The binder, an antibody Fv, covers a surface of the bacterial chemotaxis protein CheW built mostly from beta strands, with a short piece of helix and some loops alongside.

Target sequence: MESKNKDPEQEGAVSEPMLQVVSFELGKEVFAVDILRVQEIIRMMEITEVPNAPEFVEGVISLRGKVIPVVDLRKRFHIPVKEHNPQERIIVVKISDKPLGVIVDSVLEVLRFLKDEIEPTPAVFNHMDSQCFAGVAKAKDRLLIILDETKILSDSEQRRL

Starting Fv sequence: VH: EVQLVESGGGLIQPGGSLRLSCAASGLKISSNSMSWVRQAPGKGLEWVSVLQSSGEAKYAGSVKGRFTISRDNSKNTLYLQMNSLRAEDTAVYYCARTSNFYKMDVWGQGTTVTVSS VL: DIQMTQSPSSLSASVGDRVTITCRASQSRYGIYNWYQQKPGKAPKLLIYAADRLGSGVPSRFSGSGSGTDFTLTISSLQPEDFATYYCQQSDLEGTFTFGPGTKVDIK

Structure prediction before any mutation:
């Protein structure tokens, strides 16, 4: 288990702020999450179902002796789940010092953006519960939807976990 | 204080086997991803293997099938079993903790393996 | 497979000089880049992680930058203790690693 709340004053310092994100696929869309919130990326492992959880909550996994809830982002954003996808991964993110696993179709790359390269989420994405989206950015010839990982679960769901 | 101490290096003939150990203090091997990295004399660093916190092991292509990474949680010790050794496996072998962002933030001082006729 | 190059392979510099070392990856999709310093006979030491973040206890004269396939380590004002070999390291997001060949920084 990693020690928490260790915060050396010089660690993580940068000379100019840039948003760094891990990009990933959900269906045909490209999403991204702040790399500072990513603890690790792991292969799919056995998930223990939790009775009466919301459909997008797949269950829990045991990692480093801790029980970690796992959410399927395809289900969270109403994107079909593909069968036989060996590229599926679990991204473990940290929300208020608590880990959450999120299932994605594939993990792509790390990208870097200046603050002014991030634009408001277009209305075309409203059908996907876009309140979880922090904005959009362009990389080469594709658009990325940047997630606010803190809004994947409701306040009450976060408190229960 | 976090420390990693490698041992088990030595002189071995080609085709032989050797097991390296990395004893940890100030961290639990079972709760961390751990790597072996080697450095041939006068050469650069080469990643060899990682044992992820999930228990999954991964290997560089040059050692896959010959080397096995493992741990003994009761002894808080990481191992590297090296079989079918070749002259090009001659190096100083370091163990390192691999933390978030895949950074190797704690290193041992190394143990030397020499593979020679 | 990711192949890494570093440029230059070696350089000579004086105390106080600005030093720039470049790391290039053959593909951009494996996006986490770290830098290490190694002095002769010693284990490597983490300098920079995630391209541009300082490791614990690393002086602010060290900085990193870059995106895509091109990454740079900069020492703004070289100090006597900075004469060493510097390695970039790329990680794929699934947990395998590749080191660059190293850049030796010598006293001029």
């Amino acid at each position: 288990m990693e020690s928490k709340n260790k915060d050396p004053e010089q660690e993580g310092a940068v000379s100019e702020p840039m948003l760094q994100v891990v990009s990933f696929e959900l269906g045909k869309e490209v999403f991204a999450v702040d790399i500072l919130r990513v603890q690790e990326i792991i292969r799919m492992m056995e998930i223990t179902e939790v009775p009466n959880a919301p459909e997008f909550v797949e269950g829990v996994i045991s990692l480093r002796g801790k029980v970690i809830p796992v959410v399927d982002l395809r289900k969270r954003f109403h994107i079909p789940v593909k069968e036989h996808n060996p590229q599926e991964r679990i991204i473990v993110v940290k929300i208020s010092d608590k880990p959450l696993g999120v299932i994605v179709d594939s993990v792509l790359e790390v990208l870097r953006f200046l603050k002014d390269e991030i634009e408001p989420t277009p209305a075309v994405f409203n059908h996907m519960d876009s309140q979880c989206f922090a904005g959009v950015a362009k990389a080469k010839d594709r658009l990325l939807i940047i997630l606010d990982e803190t809004k994947i679960l409701s306040d009450s769901e976060q408190r229960r976990l | 204080e976090v420390q990693l101490v490698e041992s088990g290096g030595g002189l071995i003939q080609p085709g032989g086997s050797l097991r390296l150990s990395c004893a940890a203090s100030g961290l639990k091997i079972s709760s961390n991803s751990m790597s072996w990295v080697r450095q041939a004399p006068g050469k650069g660093l080469e990643w060899v293997s990682v044992l992820q916190s999930s228990g999954e092991a991964k290997y560089a292509g040059s050692v896959k099938g010959r080397f096995t990474i493992s741990r003994d949680n009761s002894k808080n010790t990481l191992y590297l079993q090296m079989n079918s050794l070749r002259a090009e496996d001659t190096a100083v072998y370091y163990c390192a903790r691999t933390s978030n962002f895949y950074k190797m933030d704690v290193w041992g001082q190394g143990t030397t393996v020499t593979v020679s006729s | 497979d990711i192949q890494m190059t570093q440029s230059p392979s070696s350089l000579s510099a004086s105390v106080g000089d600005r030093v720039t070392i470049t790391c290039r990856a053959s593909q951009s999709r494996y996006g986490i880049y770290n830098w290490y310093q190694q002095k002769p006979g010693k284990a490597p030491k983490l300098l920079i992680y995630a391209a541009d973040r300082l490791g614990s206890g690393v002086p602010s004269r060290f900085s990193g930058s870059g995106s895509g396939t091109d990454f740079t380590l900069t020492i703004s004002s070289l100090q006597p203790e900075d004469f060493a070999t510097y390695y970039c390291q790329q990680s794929d997001l699934e947990g395998t690693f590749t080191f660059g060949p190293g850049t030796k920084v010598d006293i001029k």

Every structure here comes from a model, and every effect on binding is predicted from those structures rather than measured. Binder residues are labelled HC (heavy chain) or LC (light chain), and unlabelled residues belong to CheW. Numbering runs sequentially along each chain. Each design is compared with the working design, the best so far.

## Design 1: CDR-H2 and CDR-L1

Q: Which direction does the predicted affinity for CheW move with HC K58P/LC G31E?

A: Downward. HC Lys58 sits near the like-charged Arg43, and proline removes that repulsion without making a lasting contact. LC Glu31 only grazes Val110, as the glycine does. Nearby, LC Tyr30 settles against Val107 and Leu108, while LC Leu93 lets go of Val107 and Glu109. That exchange may be costly, but neither substitution can be singled out. The starting Fv remains the working design.

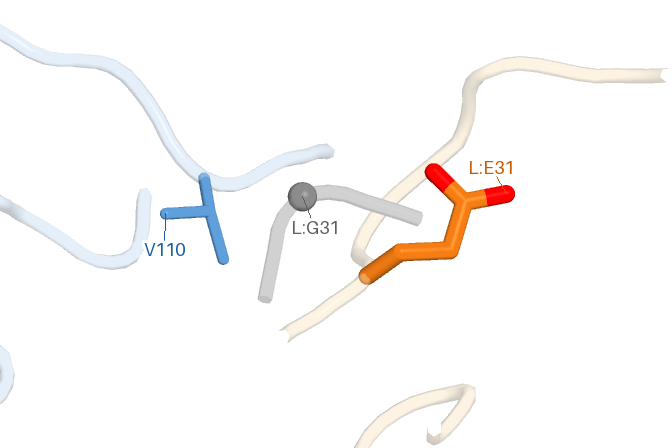
LC G31E beside Val110, with the old residue in gray, the new side chain in orange and the target in blue. Throughout, dashed lines are the polar contacts of just the one model drawn; some don't hold up in repeat predictions, and the text doesn't count them.

## Design 2: HC positions 52 and 54

Q: What's your opinion: does HC Q52R/S54V push the predicted affinity up or down?

A: Up. HC Gln52, in CDR-H2, has no stable partner, whereas the longer, positive arginine forms a salt bridge with Glu40, hydrogen-bonds to the Ile41 backbone and lies against Ile42. HC Val54 turns the serine's faint touch on Leu63 into hydrophobic packing. Together these gains seem to outweigh the loss of hydrogen bonds from HC Ser53 to Glu40 and Arg64. Both substitutions are carried forward.

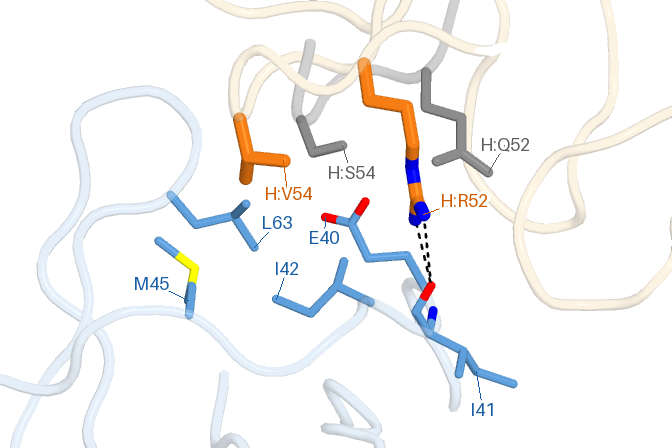
HC Q52R/S54V with Glu40, Ile41, Ile42 and Leu63.

## Design 3: LC positions 29 and 52

Q: With LC R29K/D52Q, is binding tightened or loosened?

A: Loosened, by the look of the prediction. LC Asp52, in CDR-L2, forms a salt bridge with Arg112, while neutral glutamine merely brushes Met18 and Gln20. At LC position 29, in CDR-L1, arginine skims Leu108 and Glu109, and lysine skims only Glu109. The lost charge pair looks the likelier cause. Neither substitution is kept.

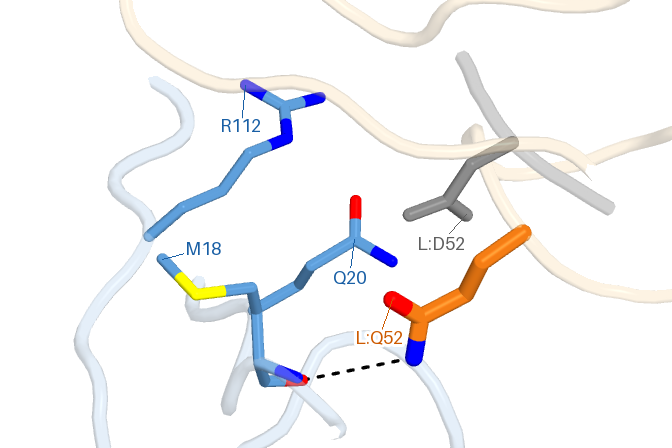
LC D52Q with Met18, Gln20 and Arg112.

## Design 4: LC position 52 alone

Q: How would binding shift if the binder took on just LC D52Q?

A: It would likely weaken, the model predicts. The Arg112 salt bridge disappears again, the binder shifts on the target, and the glutamine makes only glancing contact with Pro17, Met18 and Gln20. This substitution is therefore enough to cause a setback in this background, and it is dropped.

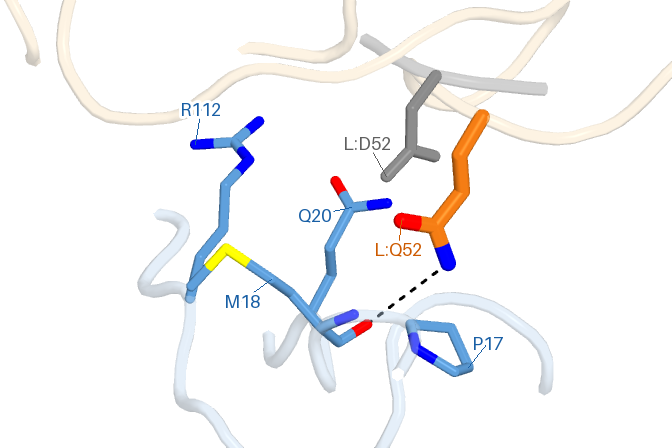
LC D52Q with Pro17, Met18, Gln20 and Arg112.

## Design 5: Serines in the light chain

Q: Does predicted binding survive LC R29S/D52S intact?

A: No, it weakens sharply. The serines remove the charge that LC Asp52 offers Arg112 and the long side chain with which LC Arg29 skims Leu108 and Glu109. The model cannot place this binder reliably, so there are no new contacts to interpret. The working design stands.

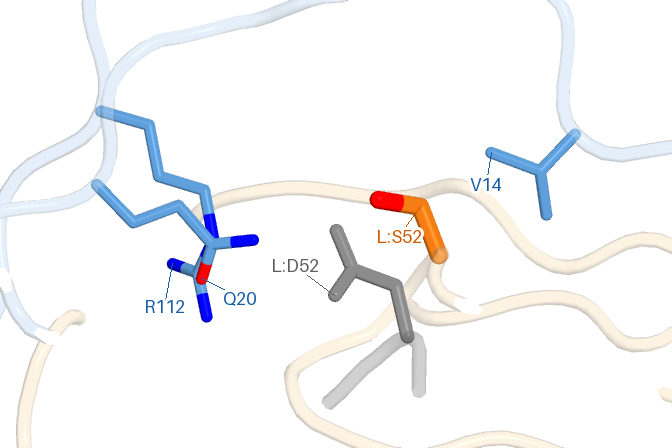
LC D52S with Val14, Gln20 and Arg112.

## Design 6: HC position 101

Q: Which way does the computed affinity move with HC F101I?

A: Upward. HC Phe101, in CDR-H3, rests on the helix residues Ile35 and Leu36. With isoleucine the binder repositions: the new residue packs against Glu40 and Ile41, and its backbone hydrogen-bonds to the backbone of Val38 and Gln39. A smaller, beta-branched side chain plausibly lets the loop lie closer to this strand.

Elsewhere, HC Ser53 regains its bond to Glu40, HC Lys58 moves clear of Arg43, LC Tyr30 meets Leu108, and LC Tyr49 replaces LC Arg53 against Leu36. The substitution joins the working design.

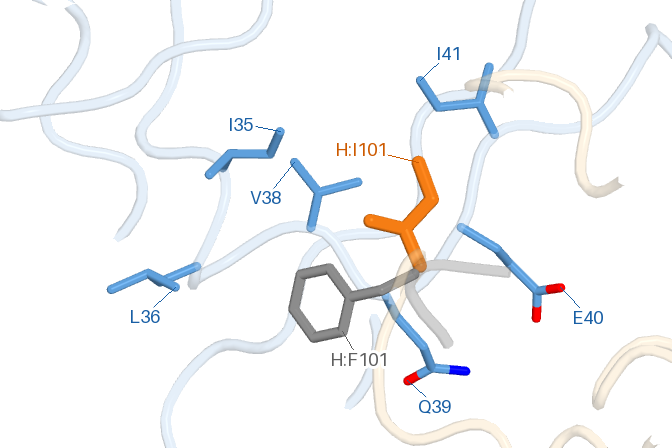
HC F101I with Ile35, Leu36 and Val38 through Ile41.

## Design 7: HC position 55

Q: In your view, does HC G55L push the expected affinity up or down?

A: Neither direction, it seems. HC Gly55 in CDR-H2 hardly reaches Arg64, and leucine finds no consistent partner, so its hydrophobic bulk apparently buys nothing. LC Tyr49 loses its packing against Leu36. The glycine stays.

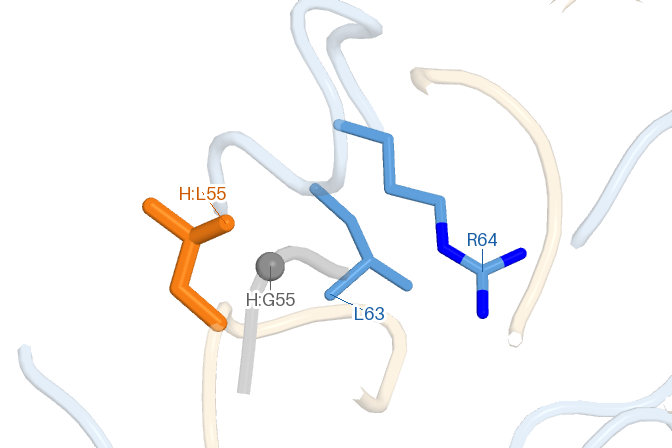
HC G55L with Leu63 and Arg64.

## Design 8: Serines in CDR-H3 and CDR-L2

Q: With HC I101S/LC R53S, is modelled binding tightened or loosened?

A: Greatly loosened, by the look of it. HC Ser101 just grazes Gln39, giving up the isoleucine's packing against Glu40 and Ile41 and its backbone bonds to Val38 and Gln39. Serine has the same backbone atoms, which suggests that side-chain packing holds them in place. LC Ser53 also loses the arginine's hydrogen bond to the Met18 backbone, so the blame may be shared. Both are discarded.

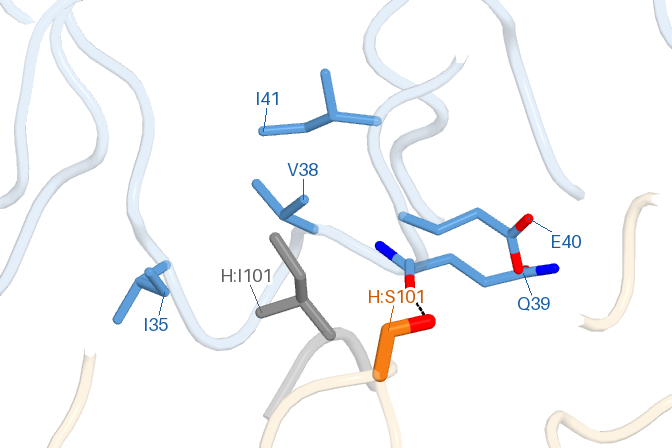
HC I101S with Ile35 and Val38 through Ile41.

## Design 9: CDR-H1 and CDR-H3

Q: How would predicted binding shift if the binder took on HC S31N/N100D?

A: It would probably strengthen. HC Asn100 sits loosely by Leu36, Val38 and Gln39. Aspartate, similar in shape but negative, packs against Gln39 and forms salt bridges with Arg64 and Lys94. In CDR-H1, HC Ser31 scarcely meets Lys66, whereas asparagine leans on Arg64.

The binder also shifts, bringing HC Tyr102 onto Glu40, LC Arg53 onto Leu36 and LC Leu93 onto Val107. It gives up the contacts of HC Ser53 with Glu40, LC Tyr49 with Leu36 and LC Arg53 with Met18. Charge pairing is an appealing explanation, but the substitutions arrive together, and both are carried forward.

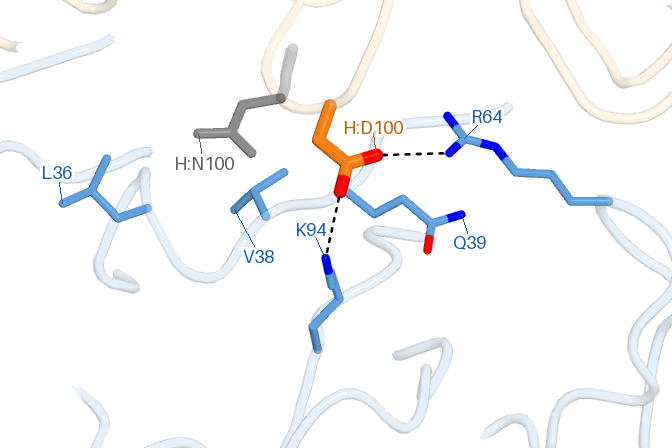
HC N100D with Gln39, Arg64 and Lys94.

## Design 10: LC positions 30 and 52

Q: Does binding survive LC Y30S/D52Q intact?

A: Yes, essentially intact in the prediction. LC Asp52 now hydrogen-bonds to Gln20 besides pairing with Arg112, and glutamine trades both for a bond to the Met18 backbone. LC Tyr30 only brushes Leu108 and Glu109, while serine bonds to the Val110 backbone. The new bonds, or the shifted pose, may explain why glutamine is tolerated here. With no clear gain, neither substitution is adopted.

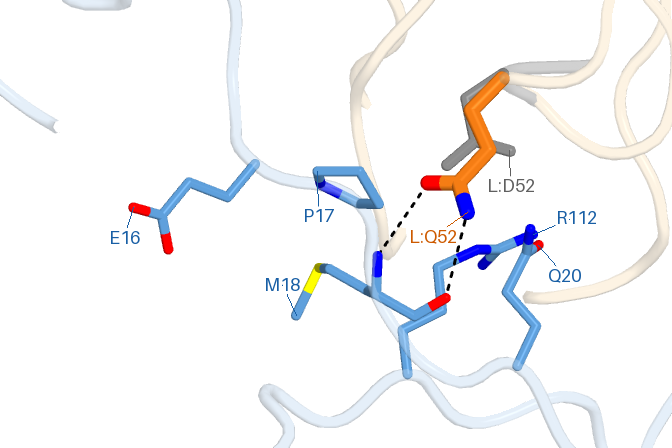
LC D52Q with Glu16, Pro17, Met18, Gln20 and Arg112.

## Design 11: Neighbors in CDR-L2

Q: Which direction does the predicted affinity move with LC D52Q/R53Y?

A: Nowhere much; it stays put. Glutamine again exchanges Gln20 and Arg112 for the Met18 backbone, and LC Tyr53 covers Leu36 as the arginine does. Arg112 loses its bond to the LC Gly66 backbone but finds the LC Gly31 backbone and LC Phe71, which may compensate. The working design is unchanged.

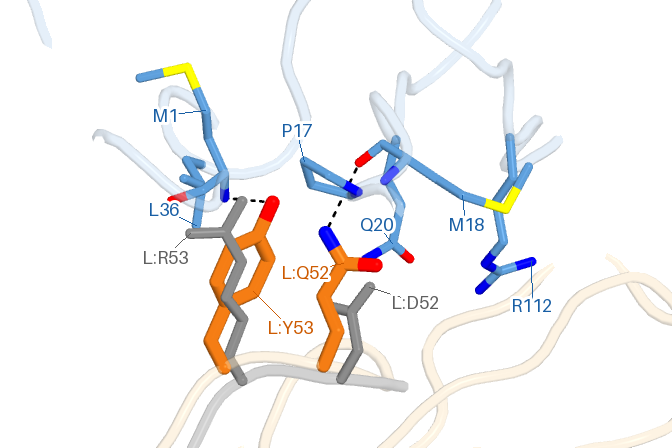
LC D52Q/R53Y with Met18, Gln20, Leu36 and Arg112.

## Design 12: Lysines in CDR-L1

Q: Would you say LC R29K/I32K pushes the computed affinity up or down?

A: Down, and a long way. LC Arg29 now lies against Glu109, a contact lysine fails to hold. LC Lys32 still packs against Ile35, but puts a charge where isoleucine offers a hydrophobic match. The heavy chain suffers too: HC Arg52 loses its salt bridge to Glu40, HC Asp100 its bridge to Arg64, and HC Ile101 its backbone bond to Gln39. Charge beside Ile35 may unsettle the whole interface, though its effect is not isolated. Neither lysine is kept.

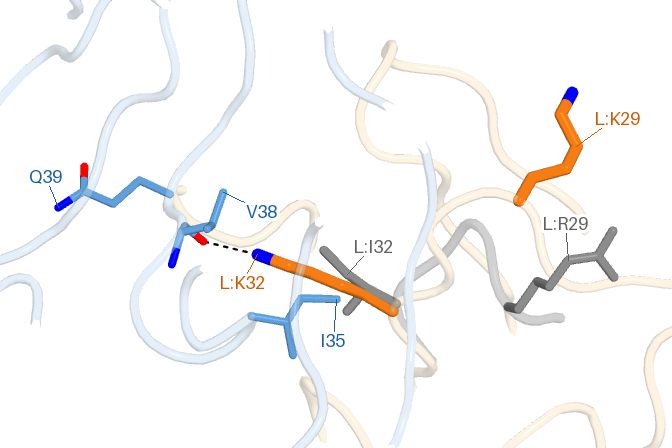
LC R29K/I32K with Ile35, Val38 and Gln39, the old binder overlaid on the new pose.

## Design 13: CDR-L1 and the framework

Q: With LC R29N/Y49I, is predicted binding tightened or loosened?

A: Seemingly neither. LC Asn29 preserves the arginine's packing against Glu109, adds a hydrogen bond to it and pairs backbone to backbone with Val110. In the framework, LC Ile49 lacks the tyrosine's slight touch on Leu36. HC Ile101 also loses the packing it has by now against Ile35. Gains and losses may cancel, and the pair is left behind.

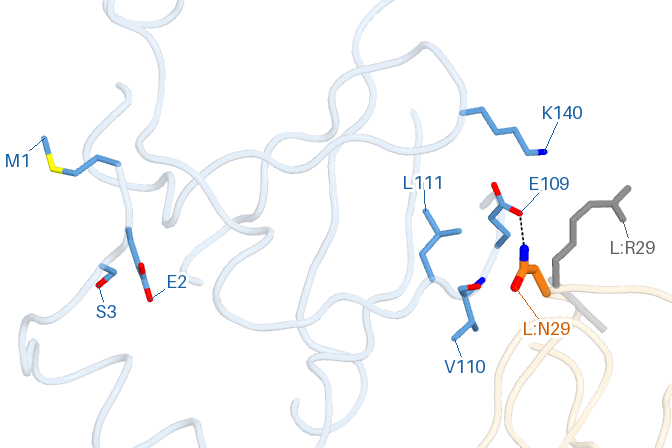
LC R29N with Glu109, Val110 and Leu111.

## Design 14: LC position 95

Q: How would modelled binding shift with LC G95P?

A: It would likely weaken a great deal. Neither residue at this CDR-L3 position makes a lasting contact with CheW, yet HC Asp100 loses its salt bridge to Arg64. Local contacts don't explain the drop; perhaps the loop needs a backbone shape that glycine allows and proline forbids. The glycine is retained.

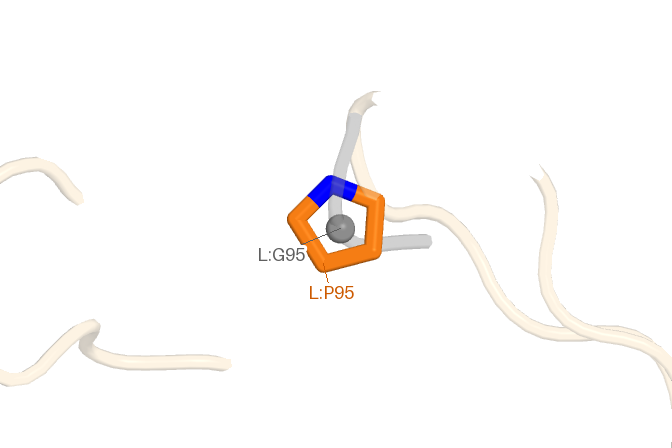
LC G95P, with no target residue near enough to draw.

## What CheW wants from a binder

The best overall is Design 9, which carries HC S31N/Q52R/S54V/N100D/F101I with the original light chain and is predicted to bind far better than the start.

Final Fv sequence: VH: EVQLVESGGGLIQPGGSLRLSCAASGLKISNNSMSWVRQAPGKGLEWVSVLRSVGEAKYAGSVKGRFTISRDNSKNTLYLQMNSLRAEDTAVYYCARTSDIYKMDVWGQGTTVTVSS VL: DIQMTQSPSSLSASVGDRVTITCRASQSRYGIYNWYQQKPGKAPKLLIYAADRLGSGVPSRFSGSGSGTDFTLTISSLQPEDFATYYCQQSDLEGTFTFGPGTKVDIK

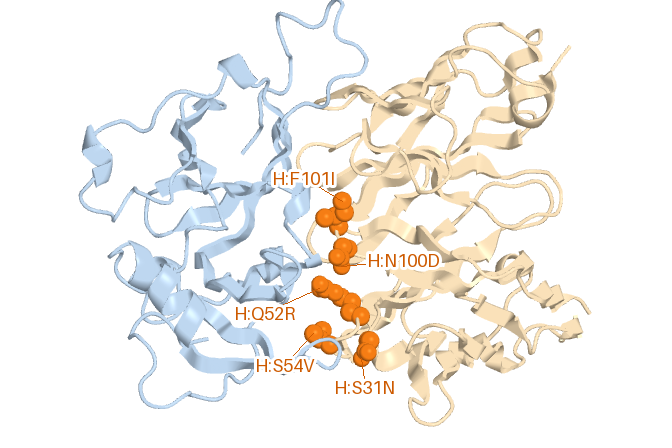
The whole final complex, with CheW in pale blue, the binder in pale orange and side chains that differ from the start as orange spheres.

The predictions favor a heavy chain that grips the stretch from Val38 to Ile42 and matches the surrounding charges. HC position 101 does best with a compact, branched hydrophobic residue: in the final model, isoleucine packs against Ile35 and Val38 and pairs with the Gln39 backbone. Around it, positive HC Arg52 meets Glu40, negative HC Asp100 meets Arg64 and Lys94, and HC Glu56 meets Arg43. HC Val54, now against Ile42, adds packing, as do HC Asn31 and HC Tyr102.

On the light chain, the favored design keeps hydrophobic LC Ile32 on Ile35, LC Leu93 among Val22, Ile41, Val107 and Val110, and acidic LC Glu94 opposite Arg89. Aspartate is the safest choice at LC position 52, facing Arg112, since glutamine breaks even only in a later background and with a partner substitution.

The predictions argue against proline at LC position 95. From paired substitutions only, they also caution against serine at HC position 101 or LC position 52, lysine at LC position 32, and HC K58P/LC G31E.